# Mutations in an antibody Fv designed against a HicA-family toxin

Target, a HicA-family addiction module toxin from Phyllobacteriaceae: MPLIETNTRKIIIRLLRDGWVSFGGGKHDKYEHPERPEVMIIVPRHREQSPGVARSIARLAAWI

Starting Fv: VH: EVKLQQSGAELVKPGASVKLSCTASGFTFTRYYMHWVKQRPGQGLEWIGRIDAGDGDTKYDPKFQGKATITVDMYSNIAYLRLTSLTSEDTAVYYCGRERHLHGMDLWGAGTTVTVSS VL: DIELTQSPSSVPVTLGESVSISCRSSTSLVDEHGLDALYWFLQRPGQSPQLLIYYVEIRASGVSDRFSGSGSGTDFTLRISRVEAGDFGVYYCLQGLDGIDTFGSGTKLEIK

Predicted structure:
Amino acid sequence: MPLIETNTRKIIIRLLRDGWVSFGGGKHDKYEHPERPEVMIIVPRHREQSPGVARSIARLAAWI
Amino acid sequence: EVKLQQSGAELVKPGASVKLSCTASGFTFTRYYMHWVKQRPGQGLEWIGRIDAGDGDTKYDPKFQGKATITVDMYSNIAYLRLTSLTSEDTAVYYCGRERHLHGMDLWGAGTTVTVSS
Amino acid sequence: DIELTQSPSSVPVTLGESVSISCRSSTSLVDEHGLDALYWFLQRPGQSPQLLIYYVEIRASGVSDRFSGSGSGTDFTLRISRVEAGDFGVYYCLQGLDGIDTFGSGTKLEIK
Repeated sequence: MPLIETNTRKIIIRLLRDGWVSFGGGKHDKYEHPERPEVMIIVPRHREQSPGVARSIARLAAWI
Repeated sequence: EVKLQQSGAELVKPGASVKLSCTASGFTFTRYYMHWVKQRPGQGLEWIGRIDAGDGDTKYDPKFQGKATITVDMYSNIAYLRLTSLTSEDTAVYYCGRERHLHGMDLWGAGTTVTVSS
Repeated sequence: DIELTQSPSSVPVTLGESVSISCRSSTSLVDEHGLDALYWFLQRPGQSPQLLIYYVEIRASGVSDRFSGSGSGTDFTLRISRVEAGDFGVYYCLQGLDGIDTFGSGTKLEIK
């Protein structure tokens, strides 16, 4: 299995660089992308993500 | 064309009120925060506050509470800044800026000069 | 109340050289996801501010890769490599934690 980034800060920084936009007031846990309107990525409020969650985010973001 | 057009310069007397406008075009206004920023002559930038153009929620720097009121007209895509009880300390350039949530103020108006003269 | 102190207050620079600008926060800017809500702007003489960097290290669209940001917690740095004539002006950091923003004191970059 490929190595998947699990550090939440690094995950979110990469999402932002790819053009994902957080939505909802002061909440930073939901992300949408203008070019992929049917995809929503949820990033749980943890400093480190479980491998399963990290893989789900990577798959939705098209990193894998 | 994506732009923010700010209203013209204001010369006003102490104790008066003024309402500045910032007209948005070329983007979906209701998806952005609209910010207001003050800059006195020769001084740095001071954040006044912002409004969520989609739901009208506002936040202000505490030092502008009671001085500044930020509103929007979603039909016309205009953000407003109202300043009350003007003093010489309010003489400044006032900028509007848009922000897509978390992405910073990536578009700014040219600024509106307000001069409060005795 | 979060205070941002920038240093130096001004710095003369020769074209083609590199420079670093510091922003220090009175309190940690780290949010619940581990992100630091720190932004950088440039205001050229007679112009509106321009966003350079958001969330410490992400360049805004159209911003040259000569600009880079770094830091975490309370200490942040903007680095400008190979300074060009268009880079002169006043640089501001801004914190955006909890939706109430604060600008730093400013750093003037001027030709030596």

Heavy- and light-chain residues carry the prefixes H: and L: and are numbered sequentially along each chain; unprefixed residues belong to the target. All structures and outcomes were computed, and none was tested experimentally.

The site comprised a helical face, presenting Ile12, Ile13 and Leu16 between Arg9 and Arg17, and neighbouring loops. The light chain covered the helix and reached Arg45, while the heavy chain lay mainly against Val21, Ser22 and Glu32. Each trial modified the incumbent, the best design so far, and was compared with it.

## H:T28I

H:T28I left the ranking essentially unchanged and was not kept. Neither threonine nor isoleucine at this CDR-H1 position made steady contact with the target.

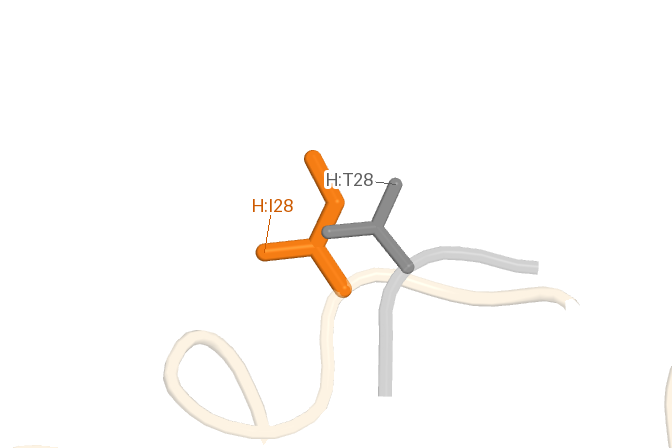
H:T28I, with no target residue near enough to draw; close-ups show old side chains in gray, new ones in orange and target residues in blue. Throughout, dashed lines are the polar contacts of just the one model drawn; the description keeps to bonds found in a majority of the models.

## L:G34Y/L:L35Y/L:D36P

L:G34Y/L:L35Y/L:D36P ranked worse. In CDR-L1, L:Leu35 had packed against Arg9, Ile12 and Ile13, while its two neighbours only grazed the target. The mutant could not be placed confidently. Added bulk or a proline-constrained backbone may have disturbed the loop, but no single mutation could be blamed.

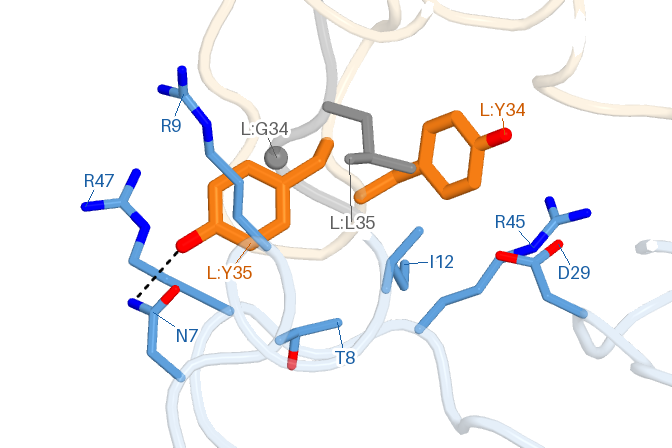
L:L35Y and L:G34Y near Thr8, Arg9, Ile12, Arg45 and Arg47.

## L:D101G

L:D101G ranked level with the incumbent, which stayed. This CDR-L3 position had no lasting target contact with or without its carboxylate.

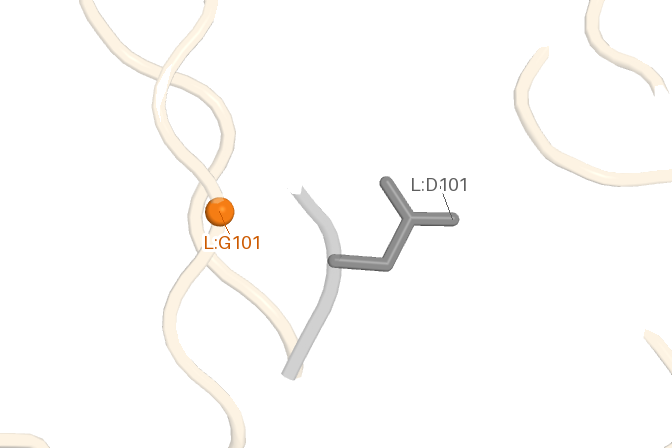
L:D101G, with no target residue within drawing range.

## H:Y33D/L:L35F/L:E57A

H:Y33D/L:L35F/L:E57A ranked far worse. H:Tyr33 had only brushed Gly25, but L:Leu35 had rested on the helix and L:Glu57, in CDR-L2, had formed salt bridges with Arg9 and Arg17. No reliable pose emerged. Removing that charge while enlarging the leucine was a plausible cause, although the effects could not be separated.

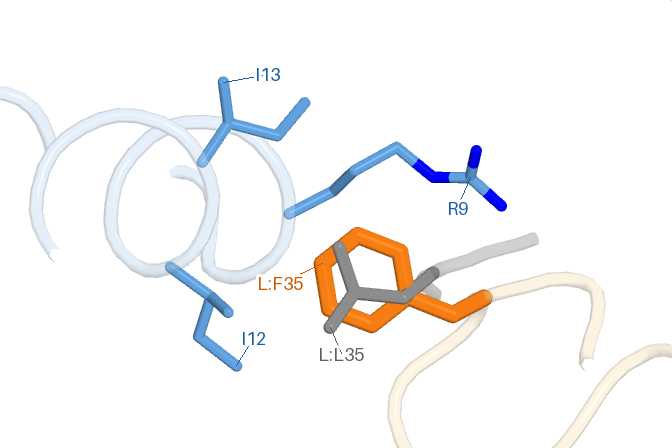
L:L35F beside Arg9, Ile12 and Ile13.

## L:H33R

L:H33R ranked better and became the incumbent. The CDR-L1 histidine had packed against Thr8, Ile12, His28 and Arg45. Arginine retained all but His28, added a salt bridge to Asp29 and made a backbone hydrogen bond with Arg9; H:His101 also gained a hydrogen bond to Ser22. A long, positively charged side chain probably suited the position because it could pair with Asp29.

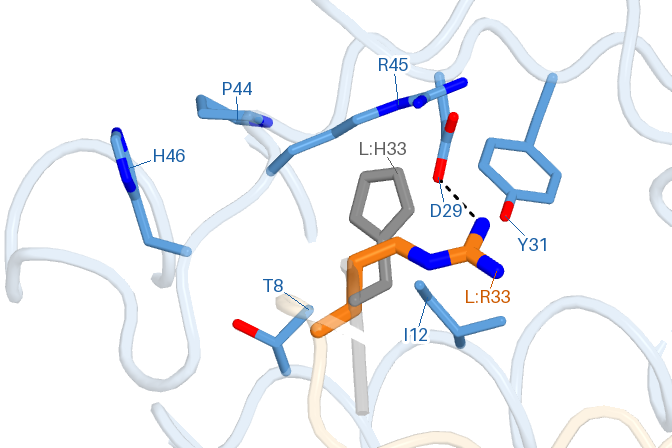
L:H33R among Thr8, Ile12, Asp29, Tyr31 and Arg45.

## H:R31K

With H:R31K the ranking held steady, and arginine was retained. Lysine preserved this CDR-H1 position's salt bridge to Glu32, suggesting that either cation would serve. Contacts around Ser22 and Leu16 shifted without net benefit.

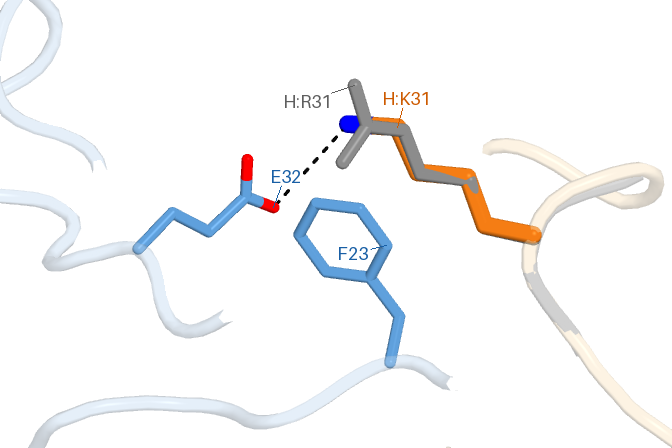
H:R31K beside Phe23 and Glu32.

## H:H101R/L:V30F/L:R33N

H:H101R/L:V30F/L:R33N ranked worse. H:His101, in CDR-H3, had hydrogen-bonded to Ser22 and the Gly24 backbone, L:Val30 had lain at the edge of Arg47, and L:Arg33 had paired with Asp29. Neutral asparagine cannot form that salt bridge, which may have contributed, but the mutant's pose was too uncertain to interpret.

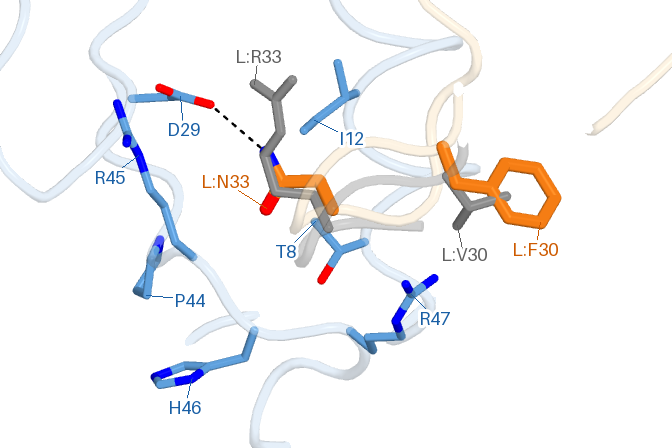
L:R33N and L:V30F near Thr8, Ile12, Asp29, Arg45 and Arg47.

## H:H101Y

H:H101Y ranked about the same and was set aside. Histidine had lain against Ser22 and Gly24; tyrosine packed on Phe23 and Gly24, kept a backbone hydrogen bond with Ser22 and formed hydrogen bonds to Asp29 and Arg45. Either polar ring apparently suited this loop.

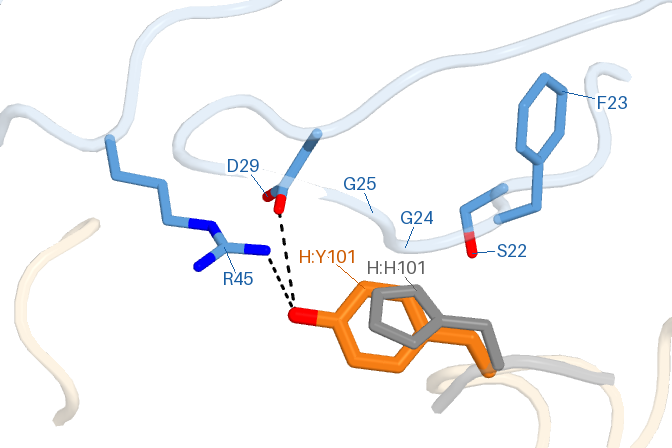
H:H101Y alongside Ser22, Phe23, Gly24, Asp29 and Arg45.

## L:E57W

L:E57W ranked worse than the incumbent. Tryptophan packed against Ile13 and Arg17 but gave up the glutamate's salt bridges to Arg9 and Arg17, and L:Ile58 lost its contact with Ile13. Aromatic packing seemed a poor substitute for a well-placed carboxylate between these arginines.

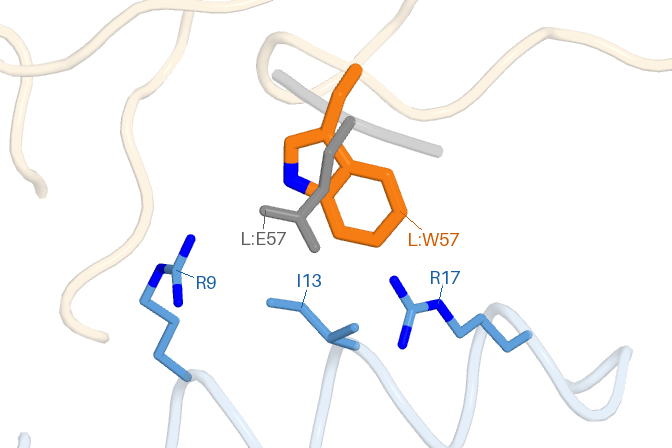
L:E57W with Arg9, Ile13 and Arg17.

## L:E32D/L:L35M/L:Y54H

L:E32D/L:L35M/L:Y54H made no appreciable difference and was not adopted. The shorter L:Asp32 lost the glutamate's salt bridge to Arg45, while methionine reproduced the leucine's packing on Arg9, Ile12 and Ile13. Framework position L:54 remained at the fringe of Leu16. The changes may each have been tolerated, or may have offset one another.

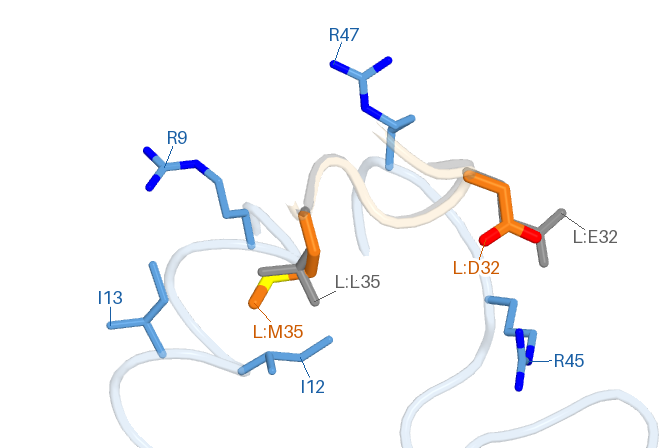
L:L35M and L:E32D near Arg9, Ile12, Ile13, Arg45 and Arg47.

## L:G34F

L:G34F ranked better and was carried forward. Glycine had scarcely reached Arg9 and Arg47, whereas phenylalanine packed against Thr8, His46 and Arg47. Filling this space with a ring probably outweighed the loss of L:Arg33's contacts with Thr8 and Arg9. The result also cautioned against blaming the earlier L:G34Y combination on aromatic bulk at this position.

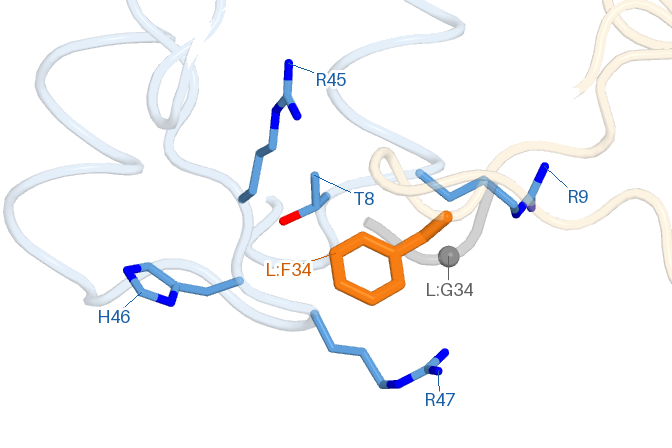
L:G34F among Thr8, Arg9, Arg45, His46 and Arg47.

## H:D57E

H:D57E ranked alongside the incumbent without replacing it. Neither acid at this CDR-H2 position engaged the target steadily.

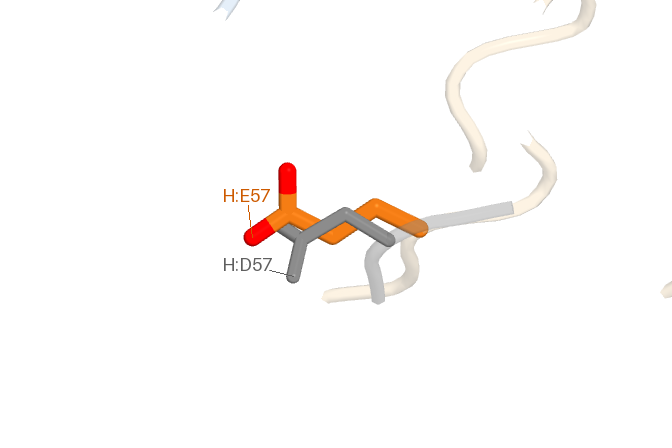
H:D57E, with no target residue close enough to show.

## L:V56A

L:V56A had no clear effect on the ranking, so valine stayed. This CDR-L2 position made no consistent target contact in either form, although packing on Leu16 passed from L:Tyr54 to L:Tyr55 and CDR-H3 contacts shifted.

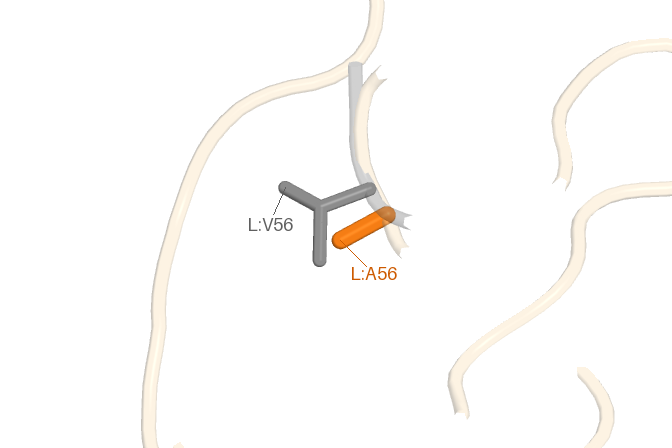
L:V56A, with no target residue near enough to appear.

## H:E99R/H:H103G/L:V56A

H:E99R/H:H103G/L:V56A ranked better, and all three mutations entered the incumbent. None of the new residues contacted the target steadily, and glycine gave up H:His103's packing on Leu16 and Val21 and its hydrogen bond to the Trp20 backbone. Elsewhere, H:Arg31 and H:Arg100 gained packing on Phe23, while H:Arg100 lost its salt bridge to Glu32.

Since L:V56A alone had been neutral, the CDR-H3 mutations were the likelier cause, perhaps by letting the loop resettle. The contacts did not clearly explain the gain, and neither mutation was tested alone.

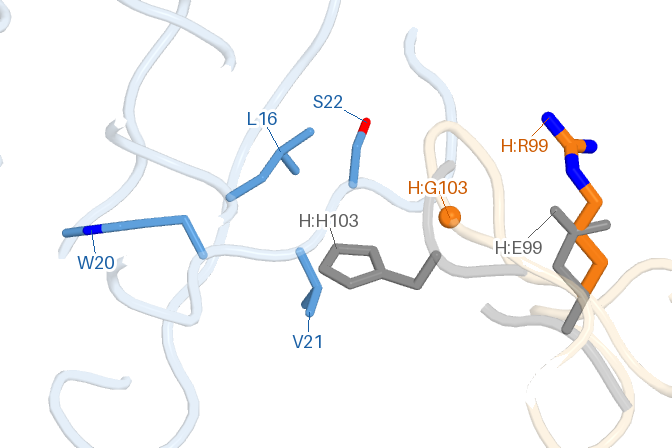
H:H103G and H:E99R, shown with Leu16, Trp20, Val21 and Ser22.

## L:E57D

L:E57D ranked far worse. Aspartate kept the salt bridges to Arg9 and Arg17 but lost the glutamate's packing on Ile13 and its backbone hydrogen bond with Arg17; L:Ile58 also lost contact with Arg17. Taken with the tryptophan result, this suggested that the position needed both negative charge and glutamate's reach.

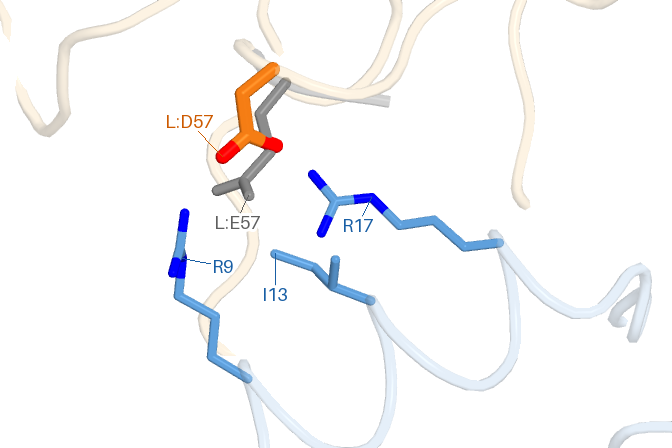
L:E57D with Arg9, Ile13 and Arg17.

## The design with H:E99R/H:H103G/L:H33R/L:G34F/L:V56A

The best design overall ranked far better than the start, and its interface was predicted with confidence.

Final Fv: VH: EVKLQQSGAELVKPGASVKLSCTASGFTFTRYYMHWVKQRPGQGLEWIGRIDAGDGDTKYDPKFQGKATITVDMYSNIAYLRLTSLTSEDTAVYYCGRRRHLGGMDLWGAGTTVTVSS VL: DIELTQSPSSVPVTLGESVSISCRSSTSLVDERFLDALYWFLQRPGQSPQLLIYYAEIRASGVSDRFSGSGSGTDFTLRISRVEAGDFGVYYCLQGLDGIDTFGSGTKLEIK

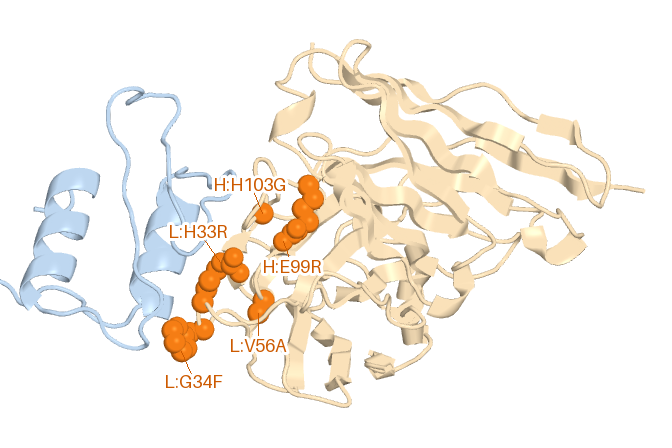
The final complex, with the target in pale blue, the binder in pale orange and side chains differing from the start as orange spheres.

## What the predictions favored

On the helix, the predictions favored glutamate at L:57, between Arg9 and Arg17, flanked by hydrophobic packing from L:Leu35, L:Tyr55 and L:Ile58 over Ile12, Ile13 and Leu16. In the loops, they favored arginine at L:33 opposite Asp29 and phenylalanine at L:34 against His46, Arg47 and the helical Thr8.

The heavy chain was best served by a cation at H:31 facing Glu32, histidine or tyrosine at H:101, and H:Arg100 and H:Leu102 along Val21 to Phe23 and the adjoining loop. H:Arg99 and H:Gly103 were supported only in combination.

The clearest changes to avoid were shortening L:Glu57 or replacing it with a bulky neutral residue. Aromatics at L:35 were suspect, though tested only alongside other mutations, and single substitutions away from the interface offered no predicted benefit.